Shaping a nanobody against a bacterial dehydratase

How does a binder grip a surface where charged and greasy side chains lie close together? Covering nonpolar atoms pays, but stripping water from a charge is costly unless a partner replaces it. This site on the 4a-hydroxytetrahydrobiopterin dehydratase of a Flavobacteriaceae bacterium poses that problem, with glutamate-bearing helices beside a tail ending in lysine and isoleucine.

The target: MTLYTSNTYAIALEEAAEHWHWLNGALNAEFLFLDFKEAFAFMQQVANLAENHQHHPDWQNIYNKVQIRLHTHDQKAVTDLDIELAKSISALYEKLISAKI

The starting nanobody: QVQLQESGGGLVQAGGSLRLSCAASGTDLSRNATGWYRQAPGKERELVAGITGSGRQVYADSVKGRFTISRDNAKNTVYLQMNSLKPEDTAVYYCAVLEIGTPGKGGEKRYWGQGTQVTVSS

In silico complex, binder last:
């Protein structure tokens, strides 16, 4: 299991790095949608990803905004689990935006 | 105010190439999604190619391998390179940008250019 730092997380995220930033030992992202219904539908799909990864986010939703924080609690660190879930969430968001094009 | 200006259309023989440009002002194409659409007479407007703010590209099946979408962030311009053109590619081509609203304020907004005619003769 790899532990990541503020200097190493972005390379591991590859293209997903544009969505995630390091804050207080965690990966943080903010995703915007047309309205509450689309934000909630995104959250339902993220919930499926989290179950598939067996790794779950700290998150909140405010109207059209979904804020997601990822860290591995029992390691008190950002790990491969966080990186892989973050990449999956970013890919989902990009797919949804691409479909709206 | 968001403005999109298409250019590069015209008349070309089958098998030829054209490059369309969409220059934007009032919006940052590197932070928003942009698409090229086309509409032939009597048909619905259809997506041809799109590029997201992150650079992910999508293509209609009918143009895969022949058309390439790209973005020049310094010029705030999106291009459509159209190769191996066919008469069925004849249409008005439109650029559109999908802007995502700011946090806590609702809405996505789609802005369209005026279109540029592409005519492919046999």
């Amino acid at each position: 299991m790899t532990l990541y730092t503020s200097n190493t997380y972005a390379i591991a995220l590859e293209e997903a790095a544009e969505h995630w930033h390091w804050l207080n030992g965690a990966l943080n992202a903010e995703f915007l949608f047309l309205d509450f219904k689309e934000a909630f539908a995104f959250m339902q799909q993220v919930a499926n990803l989290a179950e598939n990864h067996q790794h779950h986010p700290d998150w909140q939703n405010i109207y059209n905004k979904v804020q997601i924080r990822l860290h591995t609690h029992d390691q008190k660190a950002v790990t491969d689990l966080d990186i892989e879930l973050a990449k999956s969430i970013s890919a989902l968001y990009e797919k949804l935006i691409s479909a709206k094009i | 105010q968001v403005q999109l200006q298409e250019s590069g259309g015209g008349l070309v023989q089958a098998g030829g190439s054209l490059r369309l440009s969409c220059a934007a002002s009032g919006t940052d194409l590197s932070r928003n999604a942009t698409g090229w659409y086309r509409q032939a007479p009597g048909k619905e407007r259809e997506l041809v190619a799109g590029i997201t703010g992150s650079g992910r590209q999508v293509y209609a099946d009918s143009v895969k391998g022949r058309f390439t979408i790209s973005r020049d962030n310094a010029k705030n311009t999106v291009y459509l390179q159209m190769n191996s053109l066919k008469p069925e590619d004849t249409a008005v081509y439109y650029c559109a940008v999908l802007e995502i609203g700011t946090p806590g304020k609702g809405g996505e907004k789609r802005y369209w250019g005026q279109g540029t005619q592409v005519t492919v003769s046999s």

All structures and binding outcomes here are computed, and none has been tested experimentally. Numbering runs sequentially along each chain, without an antibody scheme. Each variant is compared with the template, the best design so far.

Is G50->T, in the binder's CDR2, an improvement or a regression? A regression in predicted binding. G50 only grazes target I101, and with threonine no reliable pose emerges. There may be too little room for a branched side chain.

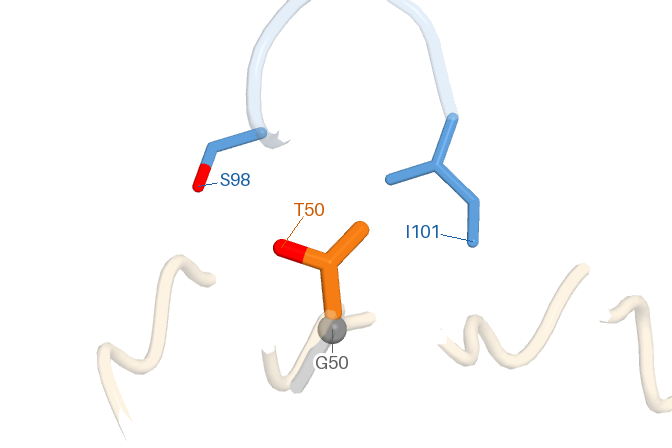
G50->T near target S98 and I101, with the old side chain gray, the new one orange and target residues blue. Here and below, any dashes link polar atoms that lie close in one sampled model; only those that persist from model to model count as bonds in the text.

True or false: E108->D in CDR3 costs binding. True, the prediction is weaker. E108 lies against target L34 and K100 and forms a salt bridge with the lysine, while the variant has no dependable pose. Aspartate keeps the charge but is one carbon shorter, so reach probably matters.

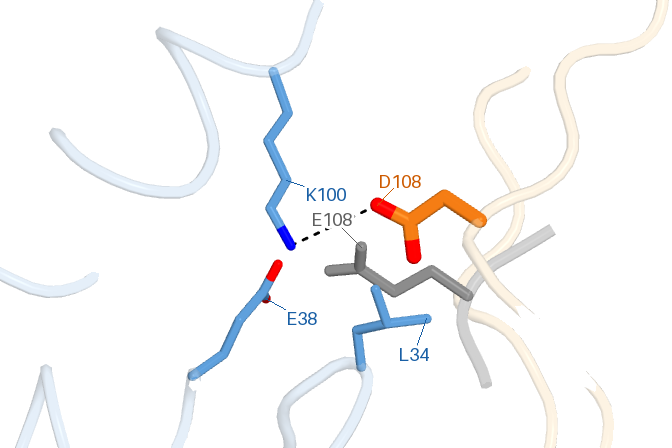
E108->D beside target L34, E38 and K100.

What's the verdict on T34->M in CDR1 with R110->L in CDR3? Unfavourable, with weaker predicted binding. T34 brushes target I101, and R110 hydrogen-bonds to the backbone of target K100, which leucine's side chain cannot do. The pose becomes uncertain, but neither swap can be blamed alone.

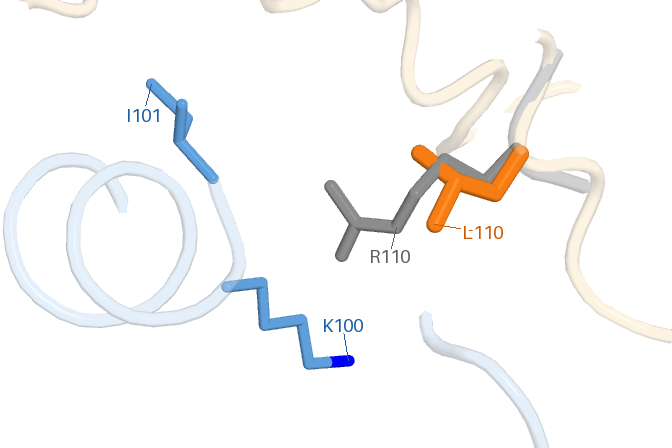
R110->L near target K100 and I101, with the variant overlaid on the template's pose.

Does E108->M help or hurt? It hurts predicted binding, and no convincing pose remains. Methionine has length for packing but no charge for target K100, suggesting that reach alone is insufficient.

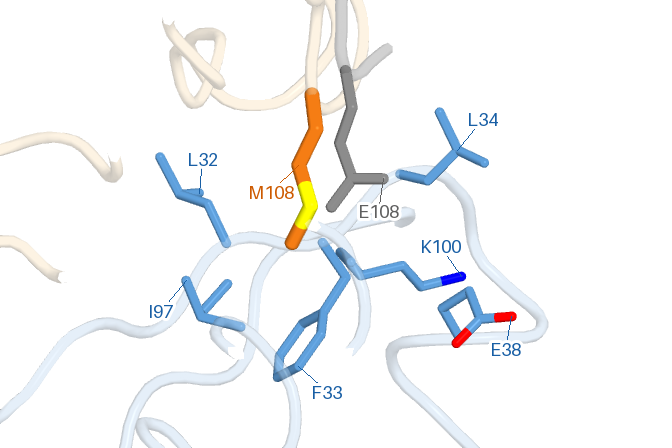
E108->M among target L32, F33, L34, E38, I97 and K100.

True or false: R110->D weakens binding. True, in the prediction, and the pose is again unsettled. Arginine donates a hydrogen bond to the target's K100 backbone, whereas aspartate is short, negative and a likely poor partner for a carbonyl.

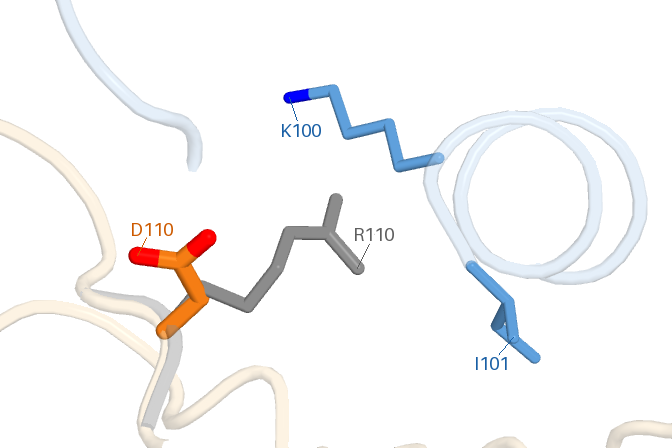
R110->D near target K100 and I101, with the variant superimposed on the template's pose.

What's the verdict on R56->L in CDR2? Favourable: predicted binding improves. Arginine rests on target E94 and hydrogen-bonds to S98; leucine keeps only the packing. Elsewhere, binder T52 gains target I97, binder I100 trades target L32 for K100, and binder T102 makes a backbone hydrogen bond to target N64. A compact nonpolar side chain may let the loops settle better. This variant becomes the template.

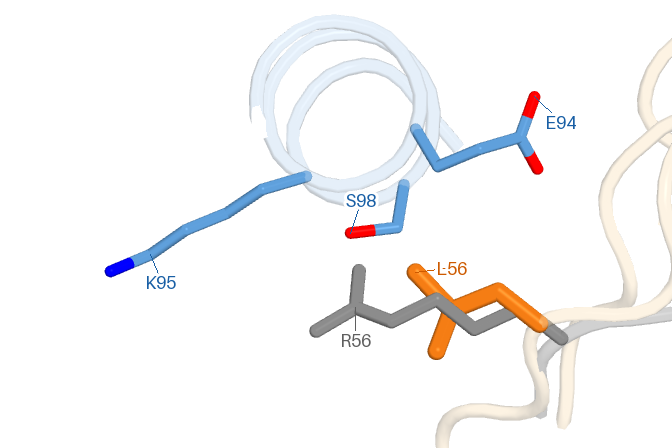
R56->L beside target E94, K95 and S98.

On this new template, is E108->M an improvement or a regression? A modelled regression. Methionine finds target I97 but gives up the L34 packing and K100 salt bridge. Binder I100 also loses target F33 and K100, and the bond from T102 goes. Glutamate seems worth keeping even with the like charge of target E38 nearby.

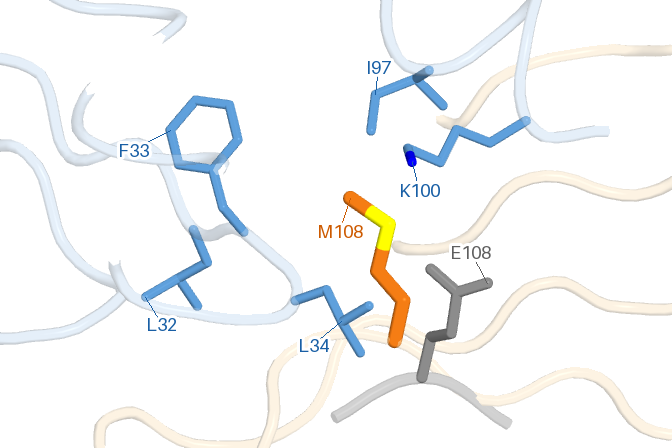
E108->M among target L32, F33, L34, I97 and K100.

True or false: S54->K in CDR2 costs binding. True, and the predicted loss is large. Serine sits against target E18 and E94, hydrogen-bonding to the latter. Lysine might seem a natural partner for these acids, yet yields no trustworthy pose. Perhaps its charge is too costly to bury here.

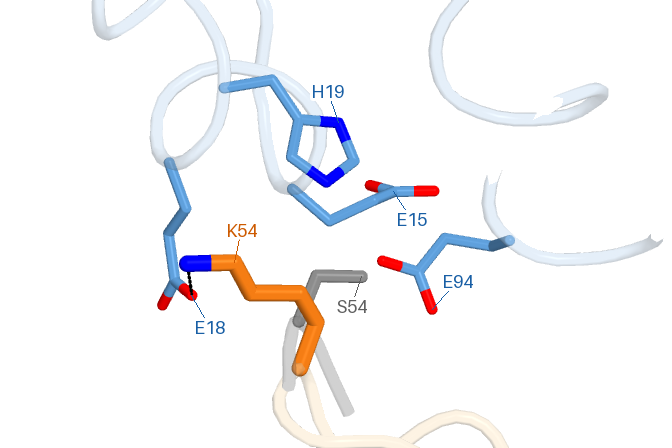
S54->K near target E15, E18, H19 and E94.

How does E108->H fare? Very unfavourably, with much weaker predicted binding and no clear pose. A mostly neutral ring presumably cannot replace glutamate's salt bridge to target K100.

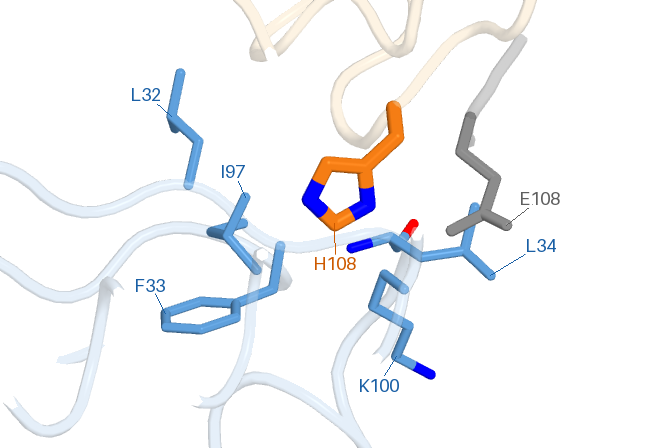
E108->H among target L32, F33, L34, I97 and K100.

Is S54->A with CDR3's P103->A an improvement or a regression? An improvement in predicted binding. A54 still packs against target E18 and E94 and bonds to E94 through its backbone. Binder G55 adds another backbone bond to E94, and L56 reaches target S98. A103 loses proline's contact with target L32, and binder T102 and G104 lose their bonds to N64. Closer CDR2 seating may outweigh those losses, though the credit cannot be divided. Both swaps enter the template.

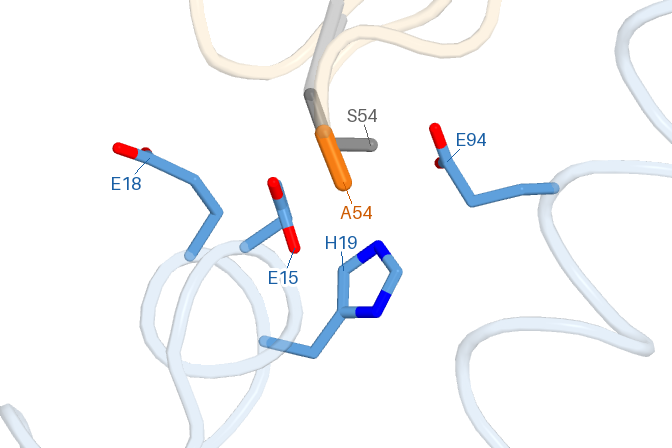
S54->A near target E15, E18, H19 and E94.

True or false: L98->F in CDR3 sacrifices binding. True, the computed drop is steep. Both residues pack against target K100. The CDR3 bonds to N64 return, while G55 loses its bond to E94. These contacts hardly explain so large a fall, though the bulkier ring may shift the binder.

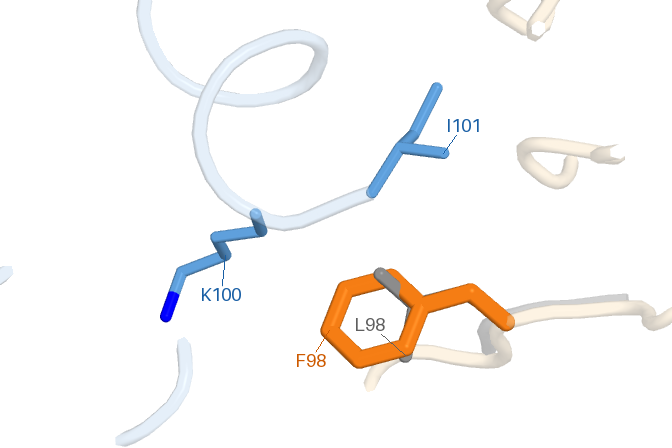
L98->F beside target K100 and I101.

What's the verdict on A54->L? Favourable, with stronger predicted binding. Leucine retains alanine's contacts with target E18 and E94, including the backbone bond, and extends to E15 and H19. Covering the carbon-rich parts of these polar residues apparently outweighs losing G55's bond to E94. The template now carries L54.

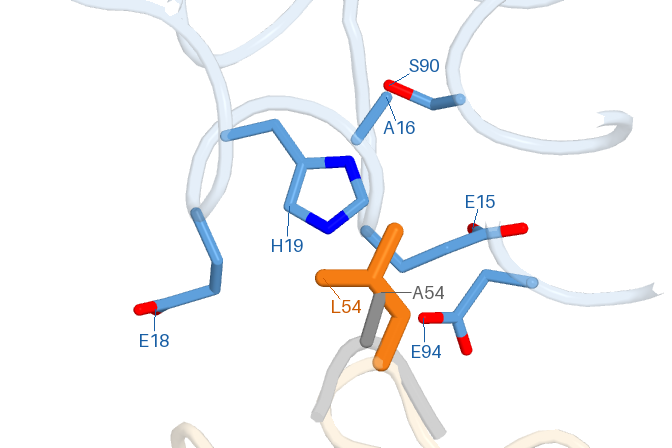
A54->L among target E15, A16, E18, H19, S90 and E94.

Does G53->S with L54->K, both in CDR2, advance the design or set it back? It sets predicted binding far back. G53 only skims target E94, while L54 packs broadly, and the variant has no credible pose. Lysine's earlier showing makes it a suspect, but serine may contribute.

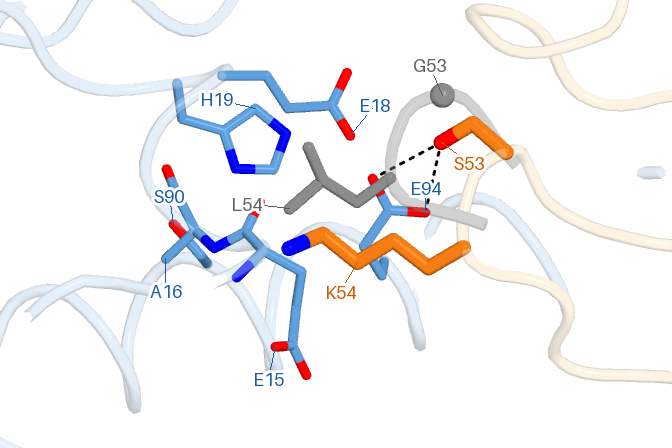
L54->K with G53->S, near target E15, A16, E18, H19, S90 and E94.

True or false: L54->R costs binding. True, and heavily in the prediction. Arginine packs against target E18, H19 and E94 and hydrogen-bonds to H19 and the E15 backbone. CDR3 also gains contacts with target N64 and K65. However, leucine's backbone bond to E94 disappears, and binder E108 stops packing on K100. Arginine forms no salt bridge, so its charge may be poorly compensated.

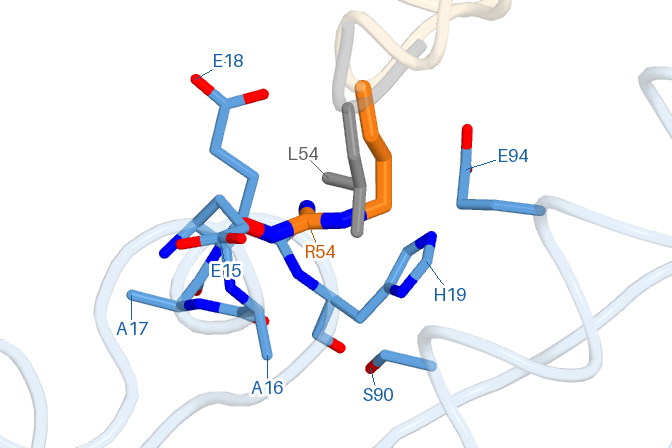
L54->R among target E15, A16, A17, E18, H19, S90 and E94.

What's the verdict on T34->V with L54->A? Unfavourable, as predicted binding weakens. Valine, like threonine, only grazes target I101. Alanine gives up target E15 and H19, although G55 regains its bond to E94. The earlier comparison of alanine and leucine points to position 54, leaving valine's effect unknown.

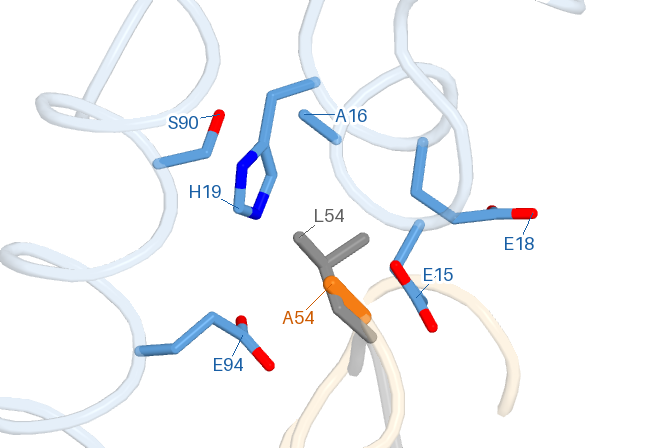
L54->A among target E15, A16, E18, H19, S90 and E94.

Is L54->S an improvement or a regression? A large predicted regression. Serine hydrogen-bonds to target E94 and touches E18, but cannot cover E15 and H19. Binder E108 loses its packing on K100, while the bonds to N64 reappear. A small polar group seems a poor substitute for leucine's surface.

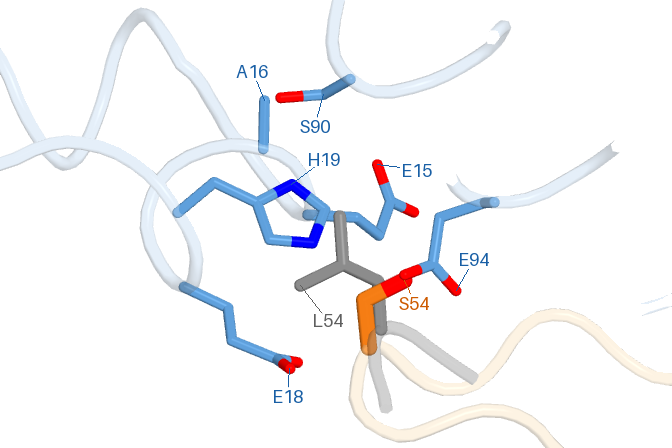
L54->S among target E15, A16, E18, H19, S90 and E94.

The best design overall carries S54->L, R56->L and P103->A. It has a confidently modelled interface and far better predicted binding than the start.

Its sequence: QVQLQESGGGLVQAGGSLRLSCAASGTDLSRNATGWYRQAPGKERELVAGITGLGLQVYADSVKGRFTISRDNAKNTVYLQMNSLKPEDTAVYYCAVLEIGTAGKGGEKRYWGQGTQVTVSS

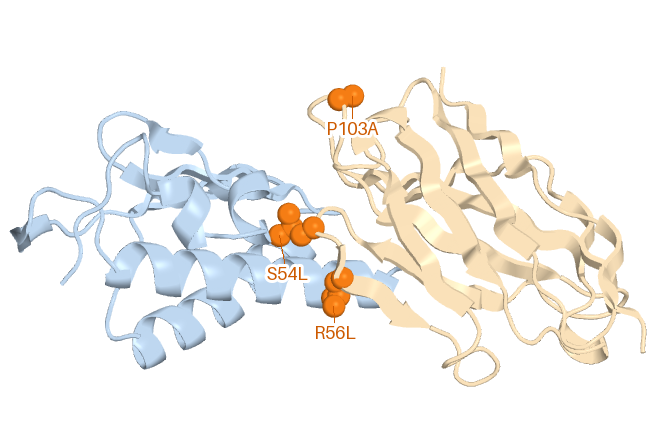
The final complex, with the target pale blue, the binder pale orange and side chains that differ from the start as orange spheres.

So what does this target want? On its helices, the predictions favor nonpolar packing despite the acidic surroundings: binder L54 across target E15, E18, H19 and E94, and L56 against E94 and S98. Binder T52 and the backbone of L54 supply hydrogen bonds to E94.

At the tail, they favor a full-length glutamate at binder 108 to pair with target K100, arginine at 110 to bond with its backbone, and leucine at 98 to pack against it. Binder A33 and L47 cover target I101, binder I100 meets F33 and K100, and G107 pairs backbone to backbone with target L34, though those binder positions were never varied.

The predictions argue against lysine, arginine or serine at binder 54, threonine at 50, phenylalanine at 98, aspartate at 110, and a shortened or neutral side chain at 108. Extra hydrogen bonds to target N64 are a poor guide, since they appear in variants predicted to bind both better and much worse.